# Designing a minibinder against a CBS domain-containing protein

The surface covered by the binder is mostly helical and mixes nonpolar side chains with polar and charged ones. It belongs to a CBS domain-containing protein from Gammaproteobacteria, and the sequence shown may be just one domain of that protein.

Target sequence: MLVSDYMSSTPITVQQEDNYDLAFEIMEKKNMHHLPVVDNENQVVGIVTRRDLQLAARYFKEAPVEIAEVMHTPVYTTNANTPLASAAKQMNDNRIGCLPVIGDDKIVAGMLTETDLIRALSDLLDS

Starting binder, 84 residues: QSLIAKLFEKAKEFMEKNPEFKEELKEFLKDDNDGEFEELFEILMFFADNDDDDDDDYYDKLERIFMRIVAKFLIFMEEIKEQQ

Folding the sequences together gives this model.
């Protein structure tokens, strides 16, 4: 099994200069828990989580705070052709809930999440 | 939540059908756990005794510990299939 077998392709992203309210709105409307943060060249520079945004909303309220101020850095990434077990090990070893999937130039190509790992394990248990 | 419940039932059925793997899996899950499996069990017992779901920090911890176990189980299953 490869990362590409379970990842979400063409993920929704946010820019690091965007207001955190945009990320929060996207997560609520799409029922998402993580968003990759990209720069002007569409390279992954961070990740923002629903919990981070909930805490930011309590602390900053309606202040205009950029995503760069609340995102996680450094960000761990993976590739589409990486074995899924290797990506799962990376997530486990670093205690992270998702991995942006990137191409050769660090441009985001997909997203691998905990839900994807649950589906992968479920499929293996059925075989 | 429903997905997690289904995964739990499938894992139970798998271990019942494959009792020889049960002990290997327990040892595999313990190697990197640092007591997280015992911690998960204690947290789940605490929630079973309390109908209080207000602690967001506890819920985050539970999810992280559970997903570490899922990841270890996935790694274990891939290694066993490669041995065949």

All structures and binding outcomes here came from computation, and none was measured. Each variant was built on and compared with the template, meaning the best design up to that point. Changes always refer to binder residues. The first template was the starting binder, which the model could not place reliably on the target.

## L74N

With L74N, the binder was predicted to grip the target worse, and the change was dropped. Neither version had a dependable pose, so contacts could not explain the loss. Asparagine is more polar than leucine and less suited to a helix, and either property may have mattered at this helix 4 position.

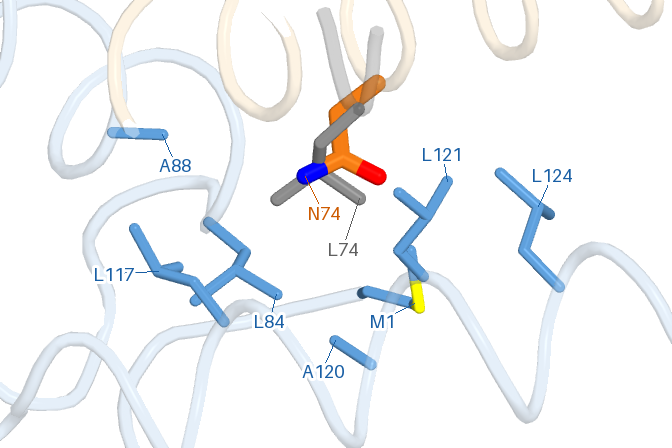
L74N near target L84, A88, L117, A120 and L121, with the old side chain gray, the new one orange and target residues blue. Dashes in these pictures mark polar contacts in a single prediction; the discussion ignores those that don't recur across predictions.

## D57T

The computed outcome of D57T was no real change in binding. The threonine removed a negative charge from helix 4 and made no consistent contact with the target. The template kept its aspartate.

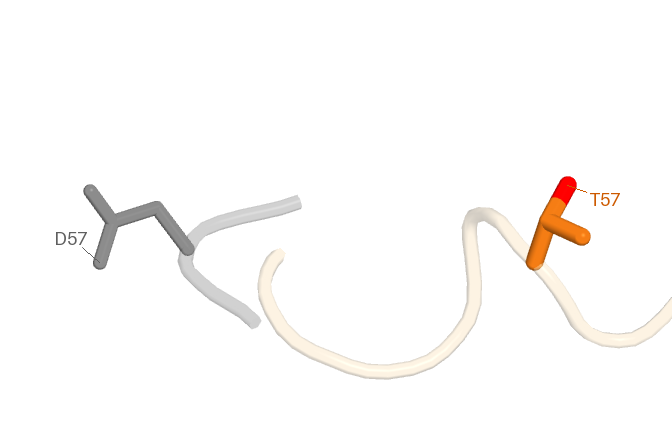
D57T, with the old binder laid onto the new pose and no target residue close enough to draw.

## K10R/E63L/L74F

Relative to the template, K10R/E63L/L74F reduced predicted binding and was set aside. It kept a positive charge in helix 1, while helix 4 lost an acid and gained an aromatic ring. The pose remained uncertain, and no single change could be blamed.

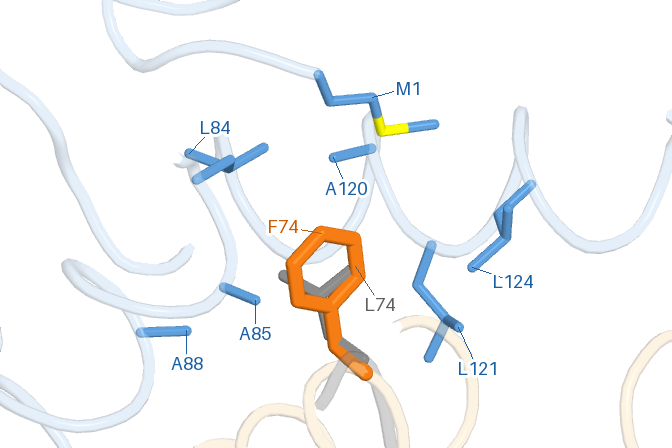
L74F near target L84, A85, A88, A120, L121 and L124.

## A71I

Once the binder acquired A71I, the complex was expected to be more stable. The alanine version had lacked a reliable pose, whereas I71, in helix 4, rested against target A88, N92 and L117. The larger, branched side chain probably supplied a nonpolar anchor that a methyl group could not. This variant became the template.

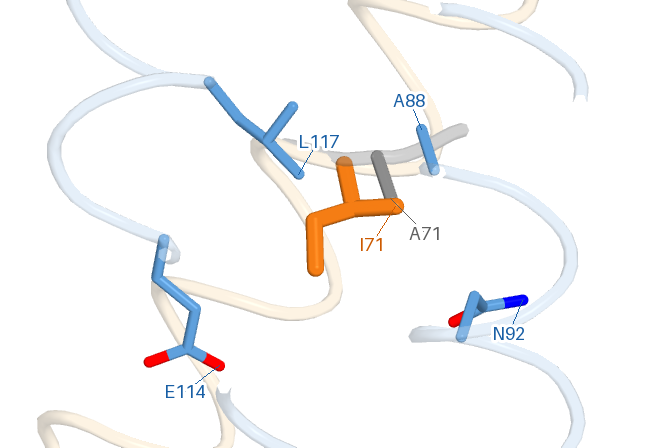
A71I with target A88, N92, E114 and L117.

## D57E

The modeled complex suggested that D57E left binding essentially unchanged. In the template, D57 formed a salt bridge with target R51, while the longer glutamate found no lasting partner. That bridge therefore seemed to contribute little. The change was not kept.

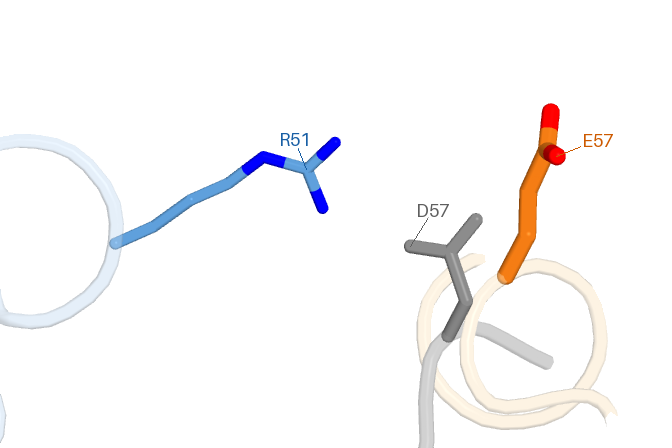
D57E with target R51.

## R68S

The R68S variant probably bound about equally, according to the model. R68, in helix 4, had lain against target R95, bringing like charges together, whereas serine only grazed target N92. Meanwhile, binder M77 took over from E78 in touching target L124. Relief from repulsion may have been offset by lost packing, and the template kept R68.

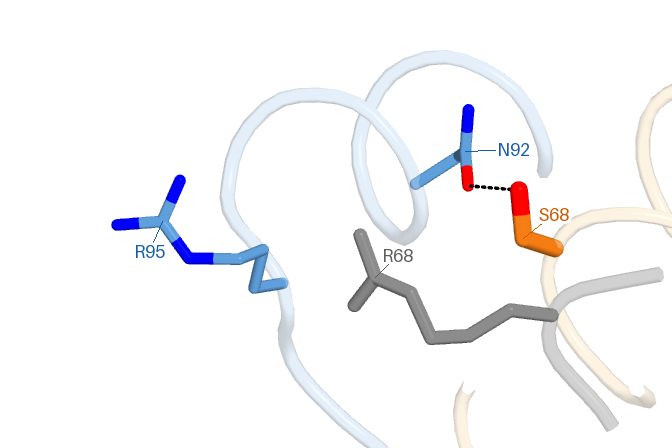
R68S with target N92 and R95.

## I71V

With I71V, the predicted grip stayed about the same. The smaller valine still met target A88 and N92, but touched K89 in place of L117. Binder M67 picked up L117 as several nearby contacts shifted. Either branched side chain appeared adequate here, and isoleucine stayed.

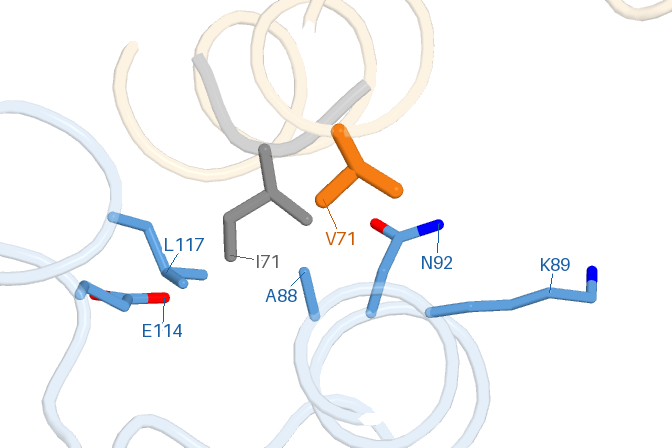
I71V with target A88, K89, N92, E114 and L117.

## L7F

The predicted outcome of L7F was a loss of binding. L7, in helix 1, had nestled against target L121 and S122, but with phenylalanine the binder no longer had a trustworthy pose. The rigid ring was plausibly a poor fit for that space, so leucine remained.

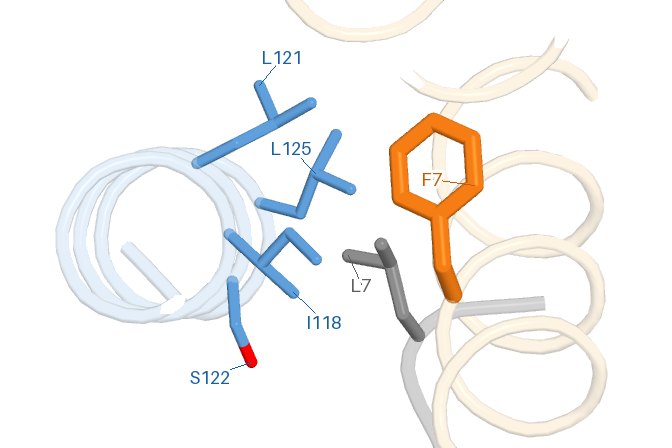
L7F with target I118, L121, S122 and L125.

## D49N/D51M/E63R

The D49N/D51M/E63R variant improved computed binding. Positions 49 and 51, in helix 3, made no stable target contact before or after. In helix 4, E63 had also lacked a partner, but R63 formed a salt bridge with target E114. Elsewhere, binder L74 reached target L84, and R68 stopped pressing against target R95.

The new bridge was an attractive explanation, but the variant also shed three acids at once, and no change was tested alone. All three entered the template.

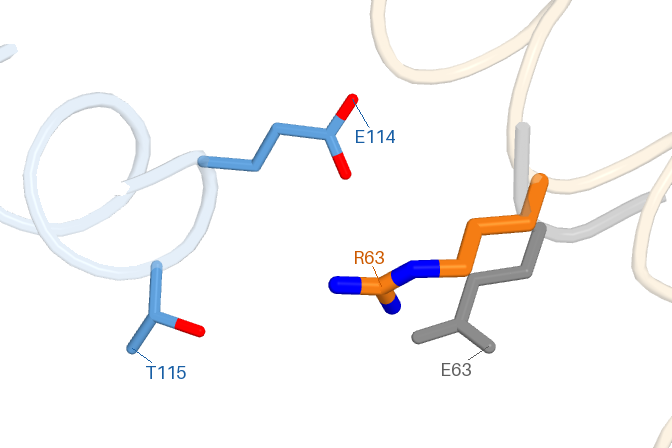
E63R with target E114 and T115.

## I75L

With I75L in place, the complex was expected to be as stable as before. This helix 4 side chain moved from target K89 to A85, while binder I71 took up K89 and V70 replaced it on target L117. The contacts seemed to be redistributed without net benefit, and the template kept I75.

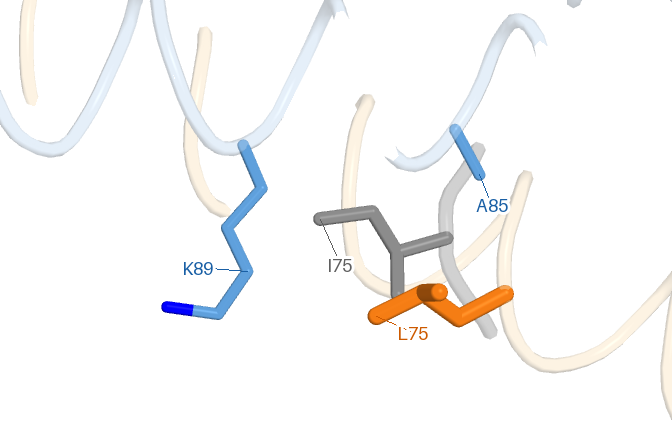
I75L with target A85 and K89.

## D57P

The modeled complex suggested that D57P tightened binding. Neither the aspartate in this template nor the proline touched the target consistently. Binder L3 even lost contact with target I118, and K10 with target S122, so the contacts did not explain the gain.

Threonine had removed the same charge from an earlier template to no effect. That hinted at a backbone effect, perhaps proline restricting the chain near the start of helix 4. P57 was carried forward.

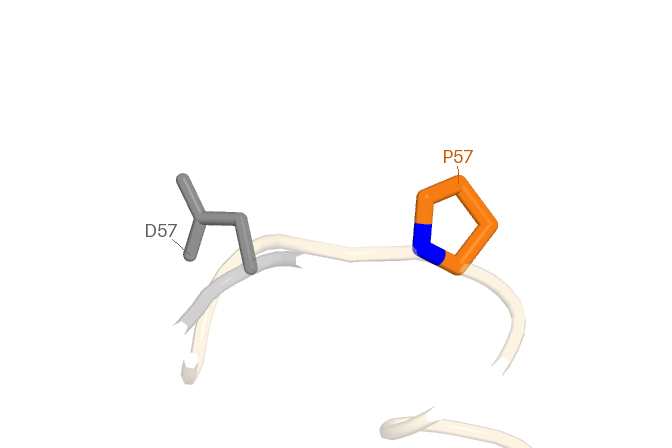
D57P, with the old binder laid onto the new pose and no target residue near enough to draw.

## F14Y

The F14Y variant probably bound worse in the model and was discarded. Both rings leaned on target L125 from helix 1, and binder L7 and K10 actually gained contacts with target I118 and S122, respectively. The contacts offered no clear cause, though the added hydroxyl may have been costly in nonpolar surroundings.

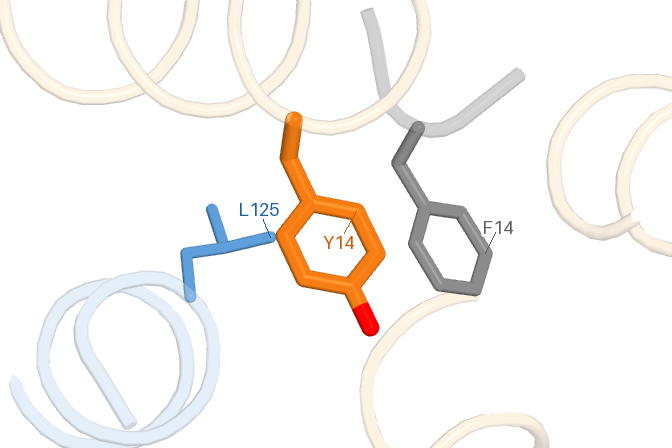
F14Y with target L125.

## L7M

With L7M, the modeled binder held the target about as well as the template did. Methionine preserved leucine's contacts with target L121 and S122, presumably because its flexible chain could adapt where phenylalanine could not. Binder I71 lost target L117, and the bridge from R63 to target E114, which had lapsed in the template, reappeared. L7 was retained.

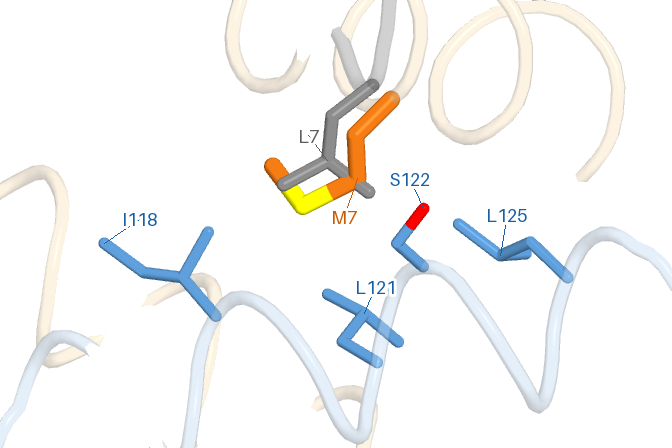
L7M with target I118, L121, S122 and L125.

## L7M/L62N/R68S

The outcome of L7M/L62N/R68S was no real change in predicted binding. M7 touched target I118 as well as L121 and S122. Position 62, in helix 4, had no regular target contact either way, and S68 only brushed target N92, as R68 had. Extra contacts from binder L3 and K10 brought no evident benefit, and the template stood.

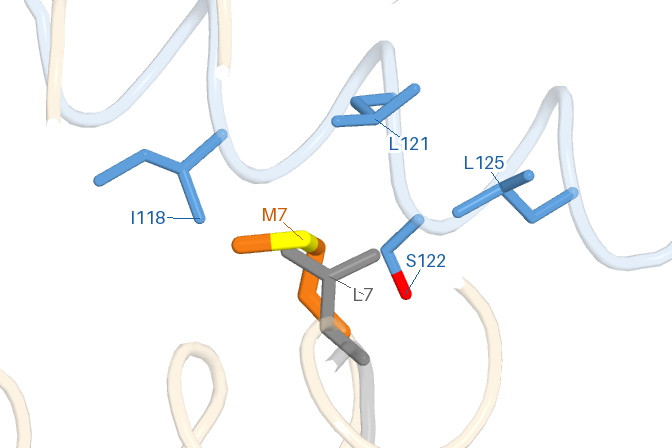
L7M, within L7M/L62N/R68S, with target I118, L121, S122 and L125.

## D60R

Relative to the template, D60R improved predicted binding. D60, in helix 4, had no consistent partner, and R60 sat near target R51, a pairing of like charges that would ordinarily be unfavorable.

The benefit may have been indirect. Binder D54 gained a hydrogen bond to target H33, R68 gained one to target N92, and R63 again bridged to target E114. A small adjustment of the pose could have outweighed the repulsion. R60 joined the template.

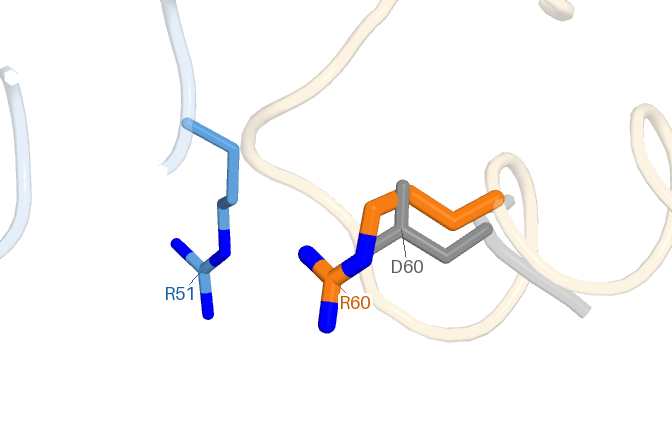
D60R with target R51.

## A11I

After the binder acquired A11I, the complex was expected to be more stable. A11, in helix 1, had only skimmed target L125, and I11 lightly touched both L121 and L125. Binder F73 gained target L124, while L74 lost target L121 and R64 was no longer close to the like charge of target R95.

With so little direct contact, isoleucine may have acted mainly by adjusting the packing of its neighbors. The change was kept.

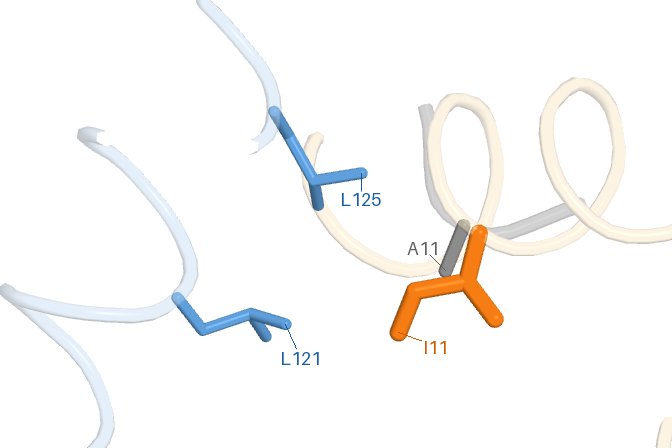
A11I with target L121 and L125.

## The overall best design

The best design carried A11I/D49N/D51M/D57P/D60R/E63R/A71I. Its predicted binding was far better than that of the starting binder, and its interface was modeled with confidence.

Final sequence: QSLIAKLFEKIKEFMEKNPEFKEELKEFLKDDNDGEFEELFEILMFFANNMDDDDDPYYRKLRRIFMRIVIKFLIFMEEIKEQQ

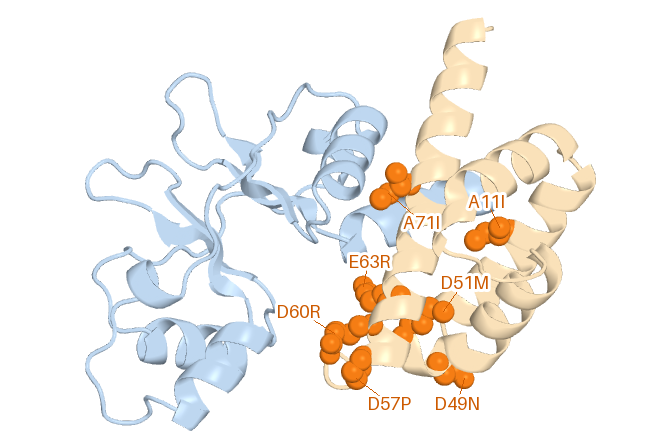
The whole final complex, with the target pale blue, the binder pale orange and side chains that differ from the start as orange spheres.

## What this target wants from a binder

The predictions favored nonpolar coverage of target L117, I118, A120, L121, L124 and L125. Binder helix 4 supplied most of it through F66, M67, V70, F73, L74 and M77, while I71, I75 and E78 covered target A88, N92, K89 and A85. Position 71 suited a branched nonpolar side chain, with valine matching isoleucine, and position 75 accepted isoleucine or leucine. In helix 1, the models favored leucine or methionine at 7 and isoleucine over alanine at 11.

Around this core, binder K10 paired with target D126, R63 with target E114, and R68 with target N92. Such polar contacts deserved less weight, since the R63 bridge came and went and serine could replace R68 in earlier templates. Proline at 57 and arginine at 60 were also favored, apparently for indirect reasons.

The predictions argued against an aromatic ring at 7, tyrosine at 14 and asparagine at 74, although that last result rested on uncertain poses. Phenylalanine at 74 appeared only in a disfavored combination, so its own effect remained unknown.